The target is human prostate and testis expressed protein 2: TEIMCYECKKYHLGLCYGVMTSCSLKHKQSCAVENFYILTRKGQSMYHYSKLSCMTSCEDINFLGFTKRVELICCDHSNYCNLPEGV

The starting binder is an 83-residue minibinder: MEEIKRELYEIMLEEARRWGGNFKEAASEAIFMFDMLREEGASEETMREFLRELREAVDSSDAESFIKRARRVFLNFLRRLRQ

Folding the sequences together gives this model.
């Protein structure tokens, strides 16, 4: 059974600021949400935007850089499971 | 240009404080709007025009109205830059 995922380059608070499309999961892929945060000098993580995709070898991971944080969230349990909700 | 970013940030956070809104979401919206317009090539002059129009939305009667108007202003400038 093929799982379909959302695909969007820049998704922000319910809107895709580009073309929202879909993709079907291929071998070893998951629906992915990449949540991009900007880190302030006071240490606050401020949400910037999300990227939605079909991602190969997706793992739930947080990447921390000097001024940026990326939260990767993966799912393959249902169609279009990679829609950011509440976070 | 950092002054403009700070001013945009302050506008969004002041409105969140005024209406009891979510500071994290307000800050994210400010950062997103600034970065998106700059990525599309907005000059400092264009950014100041954007801020002027955004401040007009401050007259809104509630947070939902402010956010809707602010997003309308943002999208208008974004469309203008993409011409």
């Amino acid at each position: 059974t093929e799982i379909m995922c959302y695909e969007c380059k820049k998704y922000h608070l319910g809107l895709c600021y580009g073309v929202m499309t879909s993709c079907s999961l291929k071998h070893k892929q998951s629906c992915a949400v990449e949540n991009f945060y900007i880190l302030t000098r006071k240490g606050q993580s401020m949400y910037h935007y999300s990227k939605l995709s079909c991602m190969t070898s997706c793992e739930d991971i947080n990447f921390l850089g000097f001024t940026k944080r990326v939260e990767l969230i993966c799912c393959d349990h249902s169609n279009y499971c990679n829609l950011p909700e509440g976070v | 240009m950092e002054e403009i970013k700070r001013e945009l940030y302050e506008i969004m956070l002041e409105e969140a404080r005024r209406w009891g809104g979510n500071f994290k979401e307000a800050a994210s919206e400010a950062i997103f709007m600034f970065d998106m317009l700059r990525e599309e090539g907005a000059s400092e002059e264009t950014m100041r025009e954007f801020l002027r129009e955004l401040r007009e939305a401050v007259d809104s009667s509630d947070a939902e109205s402010f956010i809707k108007r602010a997003r309308r202003v943002f999208l208008n400038f974004l469309r203008r830059l993409r011409q």

The target site combines strand residues I38, M46, Y47, H48 and Y49 with loop residues K10, H12, L13, L15 and Y17. All structures and outcomes here are computed, not measured, so real binding may differ.

Each design makes swaps in the parent, the best binder so far. The first parent is the starting binder, which has no reliable placement on the target. Residues belong to the binder unless marked as the target's.

Design 1 makes E29→F/F32→I/F74→M, in helices 2 and 4, where no contacts can yet be assigned. Would it be expected to lose grip on the target?

Prediction: No, its modelled grip stays equally poor. It too lacks a reliable placement, so contacts offer no explanation. The parent stays.

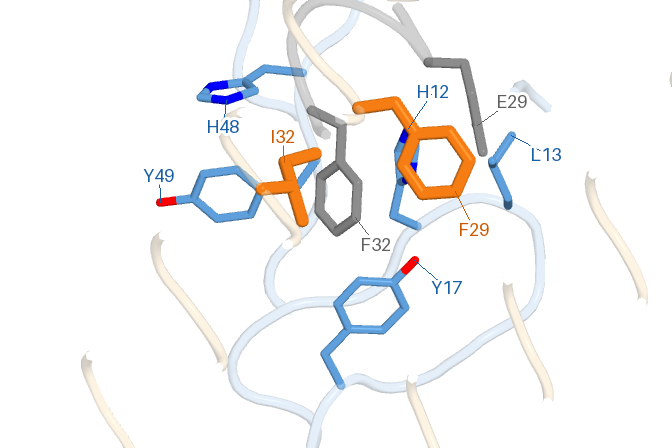
F32→I and E29→F with target H12, L13, Y17, H48 and Y49; in close-ups, old side chains are gray, new ones orange and target residues blue. Only one of the repeated predictions is pictured each time, with dashes for its possible hydrogen bonds; only those that persist from model to model count as bonds in the text.

Design 2 makes A27→W/R71→M, in helices 2 and 4, again with no known partners. Is its predicted binding stronger or weaker?

Prediction: Neither; it is about equally poor. The binder's position remains uncertain, and both swaps are dropped.

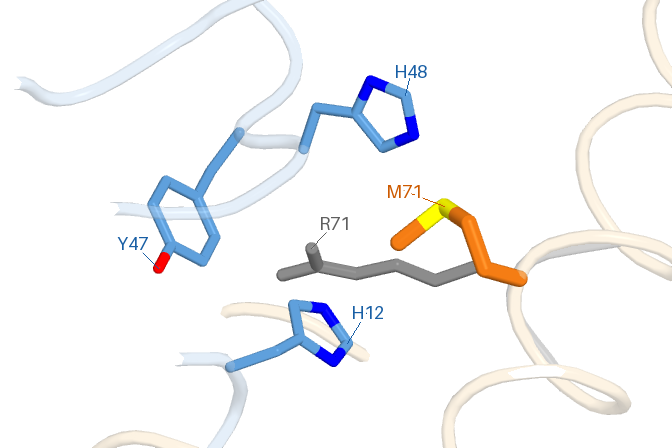
R71→M with target H12, Y47 and H48, the parent overlaid on the new pose.

Design 3 makes K24→E/I31→L, both in helix 2 of the still unplaced binder. Where does it land relative to the parent?

Prediction: Above it, becoming the new parent. The binder now settles with L31 against target I38, M46 and H48, while E24 makes no lasting contact. Leucine branches farther from the backbone than isoleucine and may fit this largely nonpolar patch better, though E24 could help indirectly.

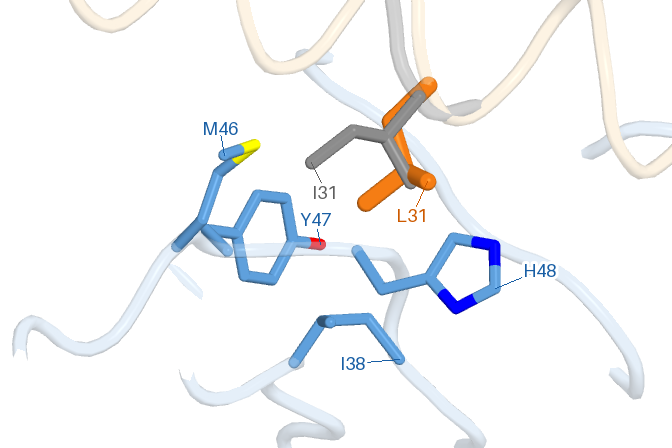
I31→L with target I38, M46, Y47 and H48.

Design 4 makes F32→L/D35→N/L78→M. In helix 2, F32 rests against target H12, Y17 and Y49, and D35 touches and hydrogen-bonds to target H48. L78, in helix 4, grazes target Y17. What happens to predicted affinity?

Prediction: It falls sharply, and the parent stays. No dependable placement remains. Leucine may be a poor substitute for a flat ring among the target's aromatic side chains, but the other swaps could contribute.

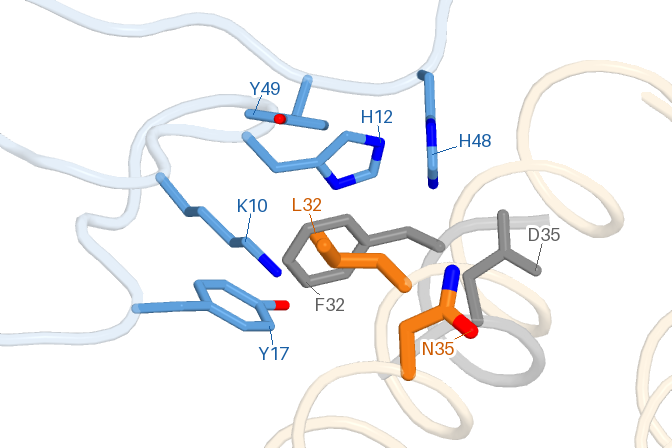
F32→L and D35→N with target K10, H12, Y17, H48 and Y49.

Design 5 makes D35→H/R71→Y. D35 hydrogen-bonds to target H48, and R71 to target Y17 and the backbone of target H12 and L13. Would this variant be expected to lose grip?

Prediction: Yes, its modelled grip loosens greatly, leaving no clear docking position. Both swaps are dropped. Rigid rings may be unable to reproduce the polar contacts at either position.

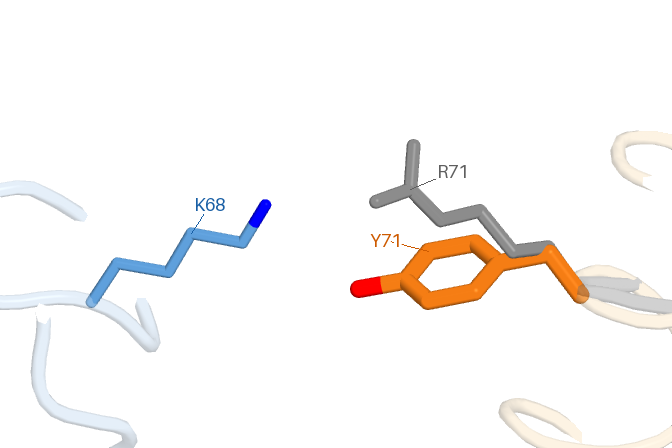
R71→Y with target K68, the parent overlaid on the new pose.

Design 6 makes F32→G/F74→M. Both phenylalanines lean on target Y17, and F32 also meets target H12 and Y49. Pick the word for its predicted binding: stronger or weaker?

Prediction: Much weaker, so the parent stays. The binder no longer settles, plausibly because both rings are gone from around target Y17. Glycine may also destabilize helix 2.

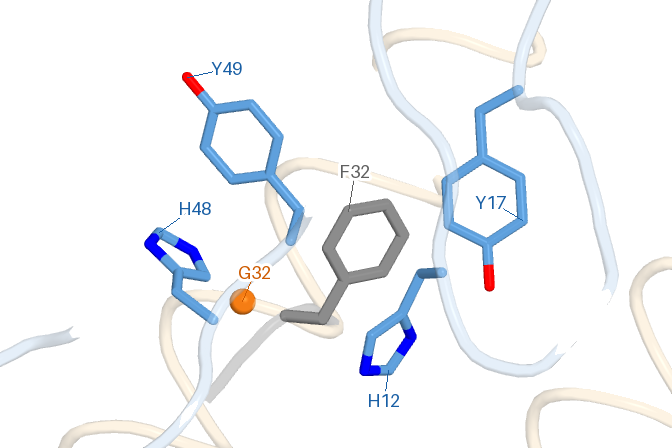
F32→G with target H12, Y17, H48 and Y49.

Design 7 makes E29→L/D35→Q/L75→M. E29 touches target H12, D35 hydrogen-bonds to target H48, and L75, in helix 4, lies against target Y17. Where does it land relative to the parent?

Prediction: Above it, and all three swaps carry forward. Each new residue keeps its predecessor's partner, though Q35 touches target H48 without the hydrogen bond. M36 now reaches target Y17, and R71 reaches target L15. Broader nonpolar packing on the loop residues may explain the gain, but no single swap can be credited.

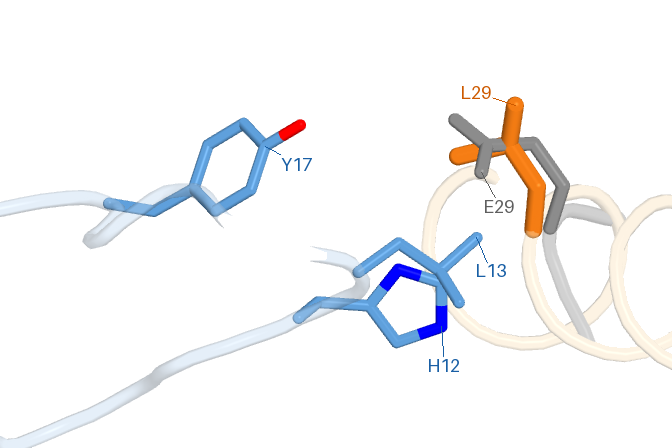
E29→L with target H12, L13 and Y17.

Design 8 makes L31→H/F74→I/M75→V. L31 sits on target I38, M46 and H48, while F74 and M75 meet target Y17. What happens to predicted affinity?

Prediction: It falls steeply, and the parent stays. The placement becomes unreliable. Polar histidine may suit the strand patch badly, and the shorter, branched side chains may struggle to reach target Y17.

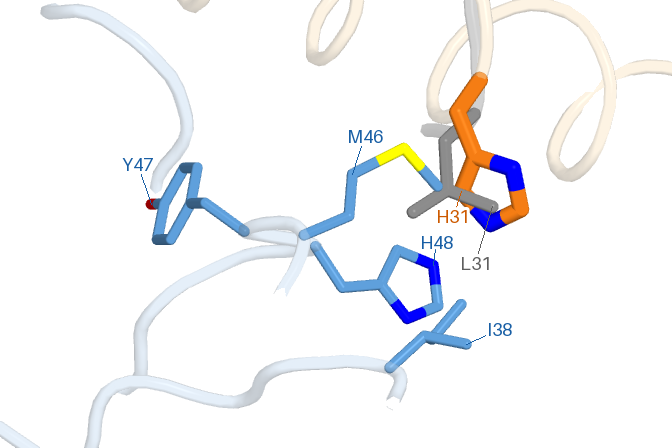
L31→H with target I38, M46, Y47 and H48.

Design 9 makes F23→E/L29→E in helix 2. F23 has no consistent target partner, and L29 touches target H12. Would it be expected to lose grip?

Prediction: Yes, its modelled grip loosens greatly and its position becomes uncertain, so the parent stays. An earlier parent docks with E29, which casts suspicion on F23→E. That ring may support the binder's own fold, something the interface contacts cannot show.

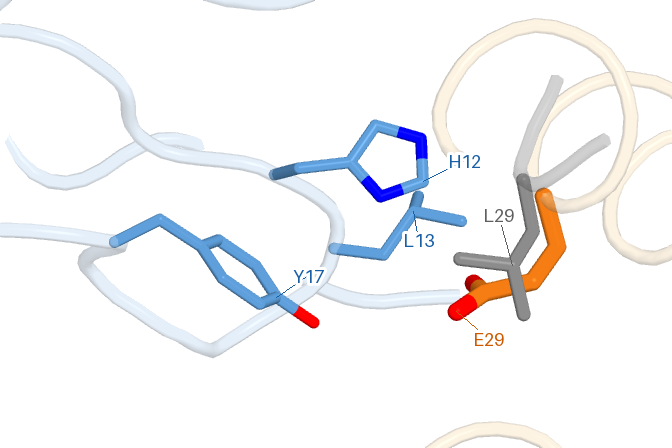
L29→E with target H12, L13 and Y17.

Design 10 makes Q35→D/R72→E. Q35 rests on target H48, while R72, in helix 4, has no lasting target contact. Is predicted binding stronger or weaker?

Prediction: Weaker, and neither swap is kept. D35 regains the hydrogen bond to target H48, and E72 finds no partner. M36 shifts from target Y17 to target K10, Y9 loses target M46, and L31 loses target I38. The bond apparently fails to repay the lost packing, though the charge reversal at 72 may also matter.

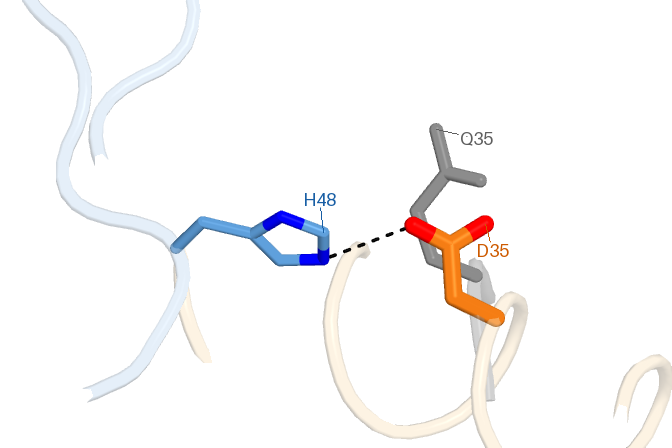
Q35→D with target H48.

Design 11 makes L31→S/R71→F. L31 covers target I38, M46 and H48. R71 hydrogen-bonds to the target's loop backbone and Y17, and lies along target L13 and L15. Where does it land relative to the parent?

Prediction: Far below it, without a trustworthy placement, so the parent stays. Serine is probably too small and polar for the strand patch, and phenylalanine's side chain cannot supply arginine's hydrogen bonds.

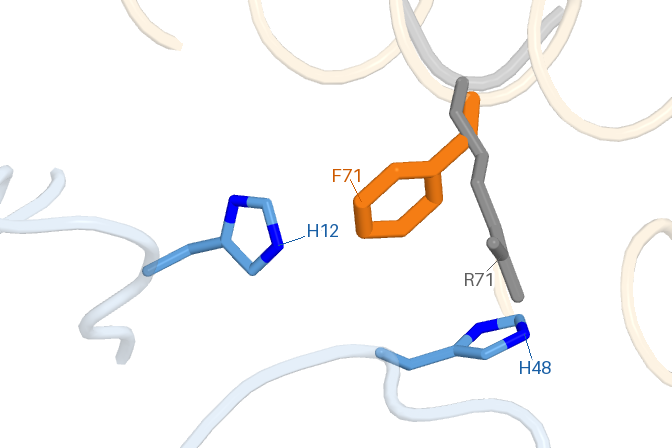
R71→F with target H12 and H48, the parent overlaid on the new pose.

Design 12 makes E25→K/F74→Q. E25, in helix 2, touches target L13, and F74 touches target Y17. What happens to predicted affinity?

Prediction: It falls a long way, and the parent stays. No clear docking position survives. Putting a polar amide in place of the ring beside target Y17 may be costly, though this design alone cannot separate that from the charge reversal.

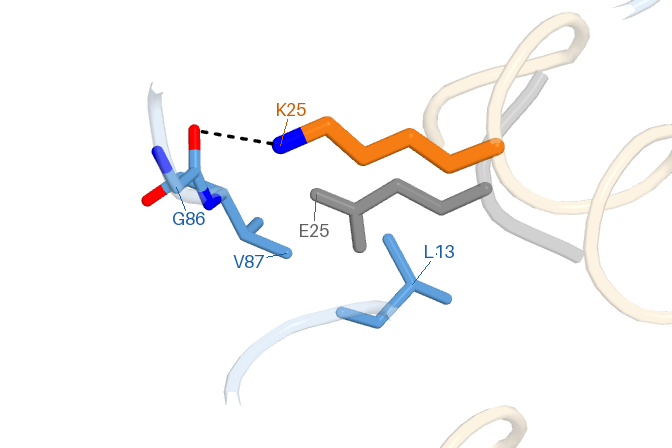
E25→K with target L13, G86 and V87.

Design 13 makes L13→E/A27→I/F32→L. The binder's own L13, in helix 1, and A27 have no regular target partners, while F32 nestles among target K10, H12, Y17 and Y49. Would it be expected to lose grip?

Prediction: Yes, its modelled grip loosens drastically, and the parent stays. As in design 4, a binder carrying L32 fails to settle. This suggests the ring matters, although the other swaps could disturb the fold.

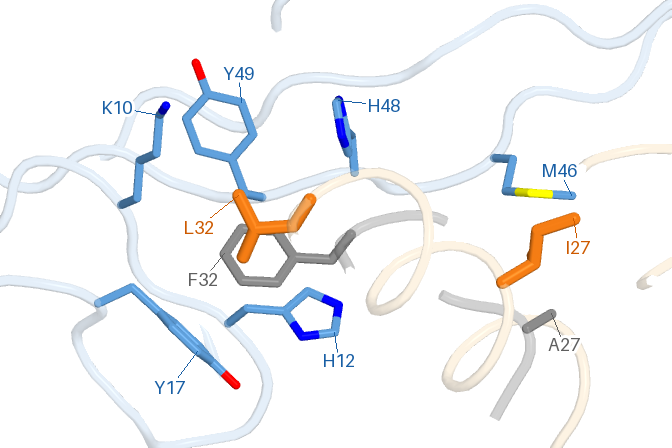
F32→L and A27→I with target K10, H12, Y17, M46, H48 and Y49.

Design 14 makes F74→I/M75→I, replacing neighbors that both press on target Y17. Which word fits its predicted binding: stronger or weaker?

Prediction: Weaker, so the parent stays. I75 still meets target Y17, but I74 only brushes it. F32 gains target H48, while Y9 loses target M46, L31 loses target I38, and S28 loses its hydrogen bond to the target Y47 backbone. Isoleucine probably lacks the ring's reach. Still, docking survives with I74, which implicates H31 or V75 in the larger loss of design 8.

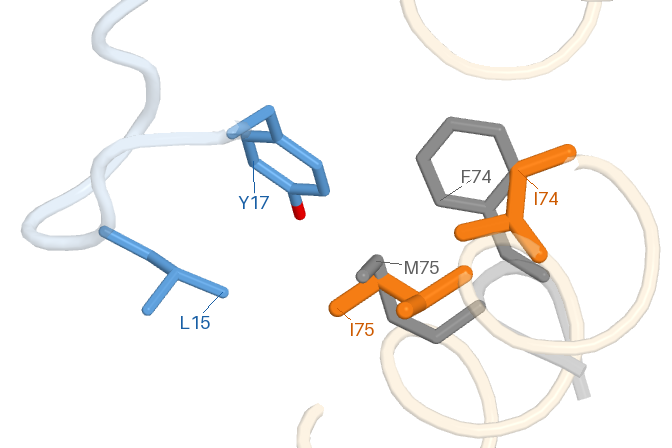
M75→I and F74→I with target L15 and Y17.

Design 15 makes S28→I/R71→F. S28, in helix 2, hydrogen-bonds to target H12 and the target Y47 backbone. R71 engages target H12, L13, L15 and Y17. Where does it land relative to the parent?

Prediction: Far below it, and both swaps are dropped. The binder cannot be placed reliably. Each swap trades a hydrogen-bonding group for nonpolar bulk, so either could be responsible.

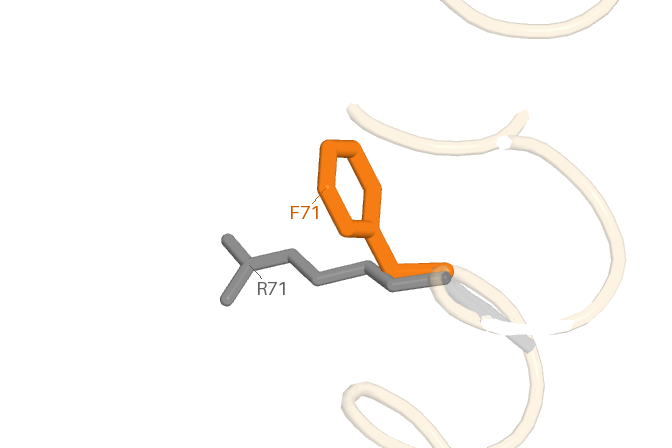
R71→F, the parent overlaid on the new pose, with no target residue near enough to draw.

Design 16 makes E25→K/R71→Q. E25 touches target L13. R71 lies along target L13 and L15 and hydrogen-bonds to target Y17 and the backbone of target H12 and L13. What happens to predicted affinity?

Prediction: It rises, and both swaps are kept. K25 still touches target L13, while Q71 retains the bond to that residue's backbone and the contact with target L15. Elsewhere, Y9 loses target M46, L31 loses target H48, and S28 loses its bond to target Y47, so contacts do not explain the gain. Since K25 is tolerated here, F74→Q is the likelier cause of the loss in design 12.

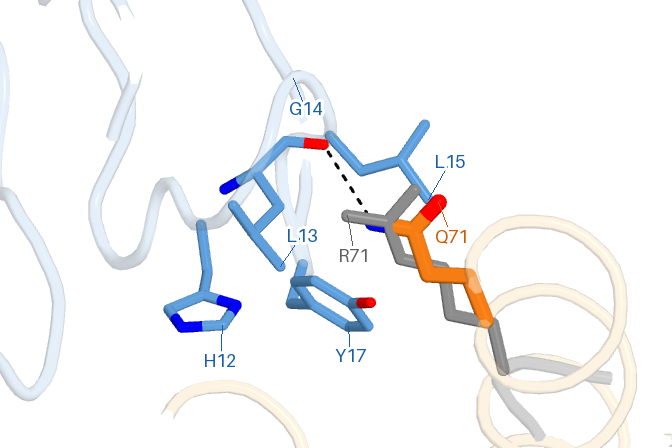
R71→Q with target H12, L13, G14, L15 and Y17.

Design 16 is the best overall, carrying K24→E/E25→K/E29→L/I31→L/D35→Q/R71→Q/L75→M. It is predicted to bind far better than the starting binder, with moderate confidence in its interface.

Its sequence is: MEEIKRELYEIMLEEARRWGGNFEKAASLALFMFQMLREEGASEETMREFLRELREAVDSSDAESFIKRAQRVFMNFLRRLRQ

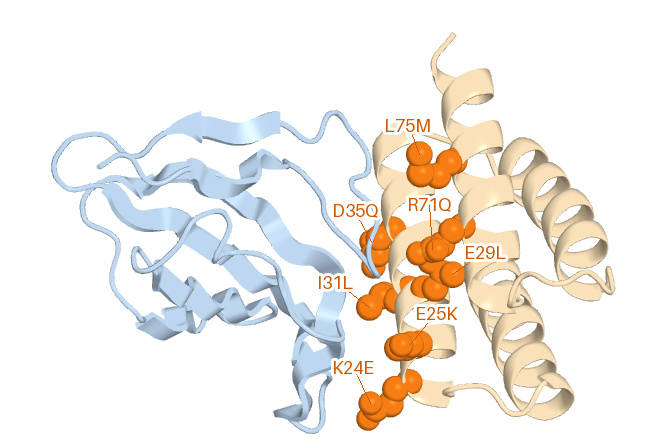
The whole final complex, with the target pale blue, the binder pale orange and side chains changed from the start as orange spheres.

For this target, the predictions favor a largely nonpolar face on helices 2 and 4, with a few well-placed polar groups. On helix 2, they favor leucine at 31 against target I38 and M46, and phenylalanine at 32 among target H12, Y17 and Y49. Target H12 also takes a hydrogen bond from the small S28 and packing from L29. Neutral Q35 lies on target I38 and H48, K25 touches target L13, and E39, never varied, forms a salt bridge with target K10.

On helix 4, they favor phenylalanine at 74 and methionine at 75, which join M36 around target Y17. Position 71 appears to suit a flexible hydrogen-bond donor, glutamine or arginine, that reaches the target L13 backbone.

The predictions disfavor losing the rings at 32 or 74, polar residues at 31, aromatic rings at 71, nonpolar bulk at 28, and possibly charges in place of the binder's L13 or F23. Because every design combines swaps, each of these preferences remains an inference.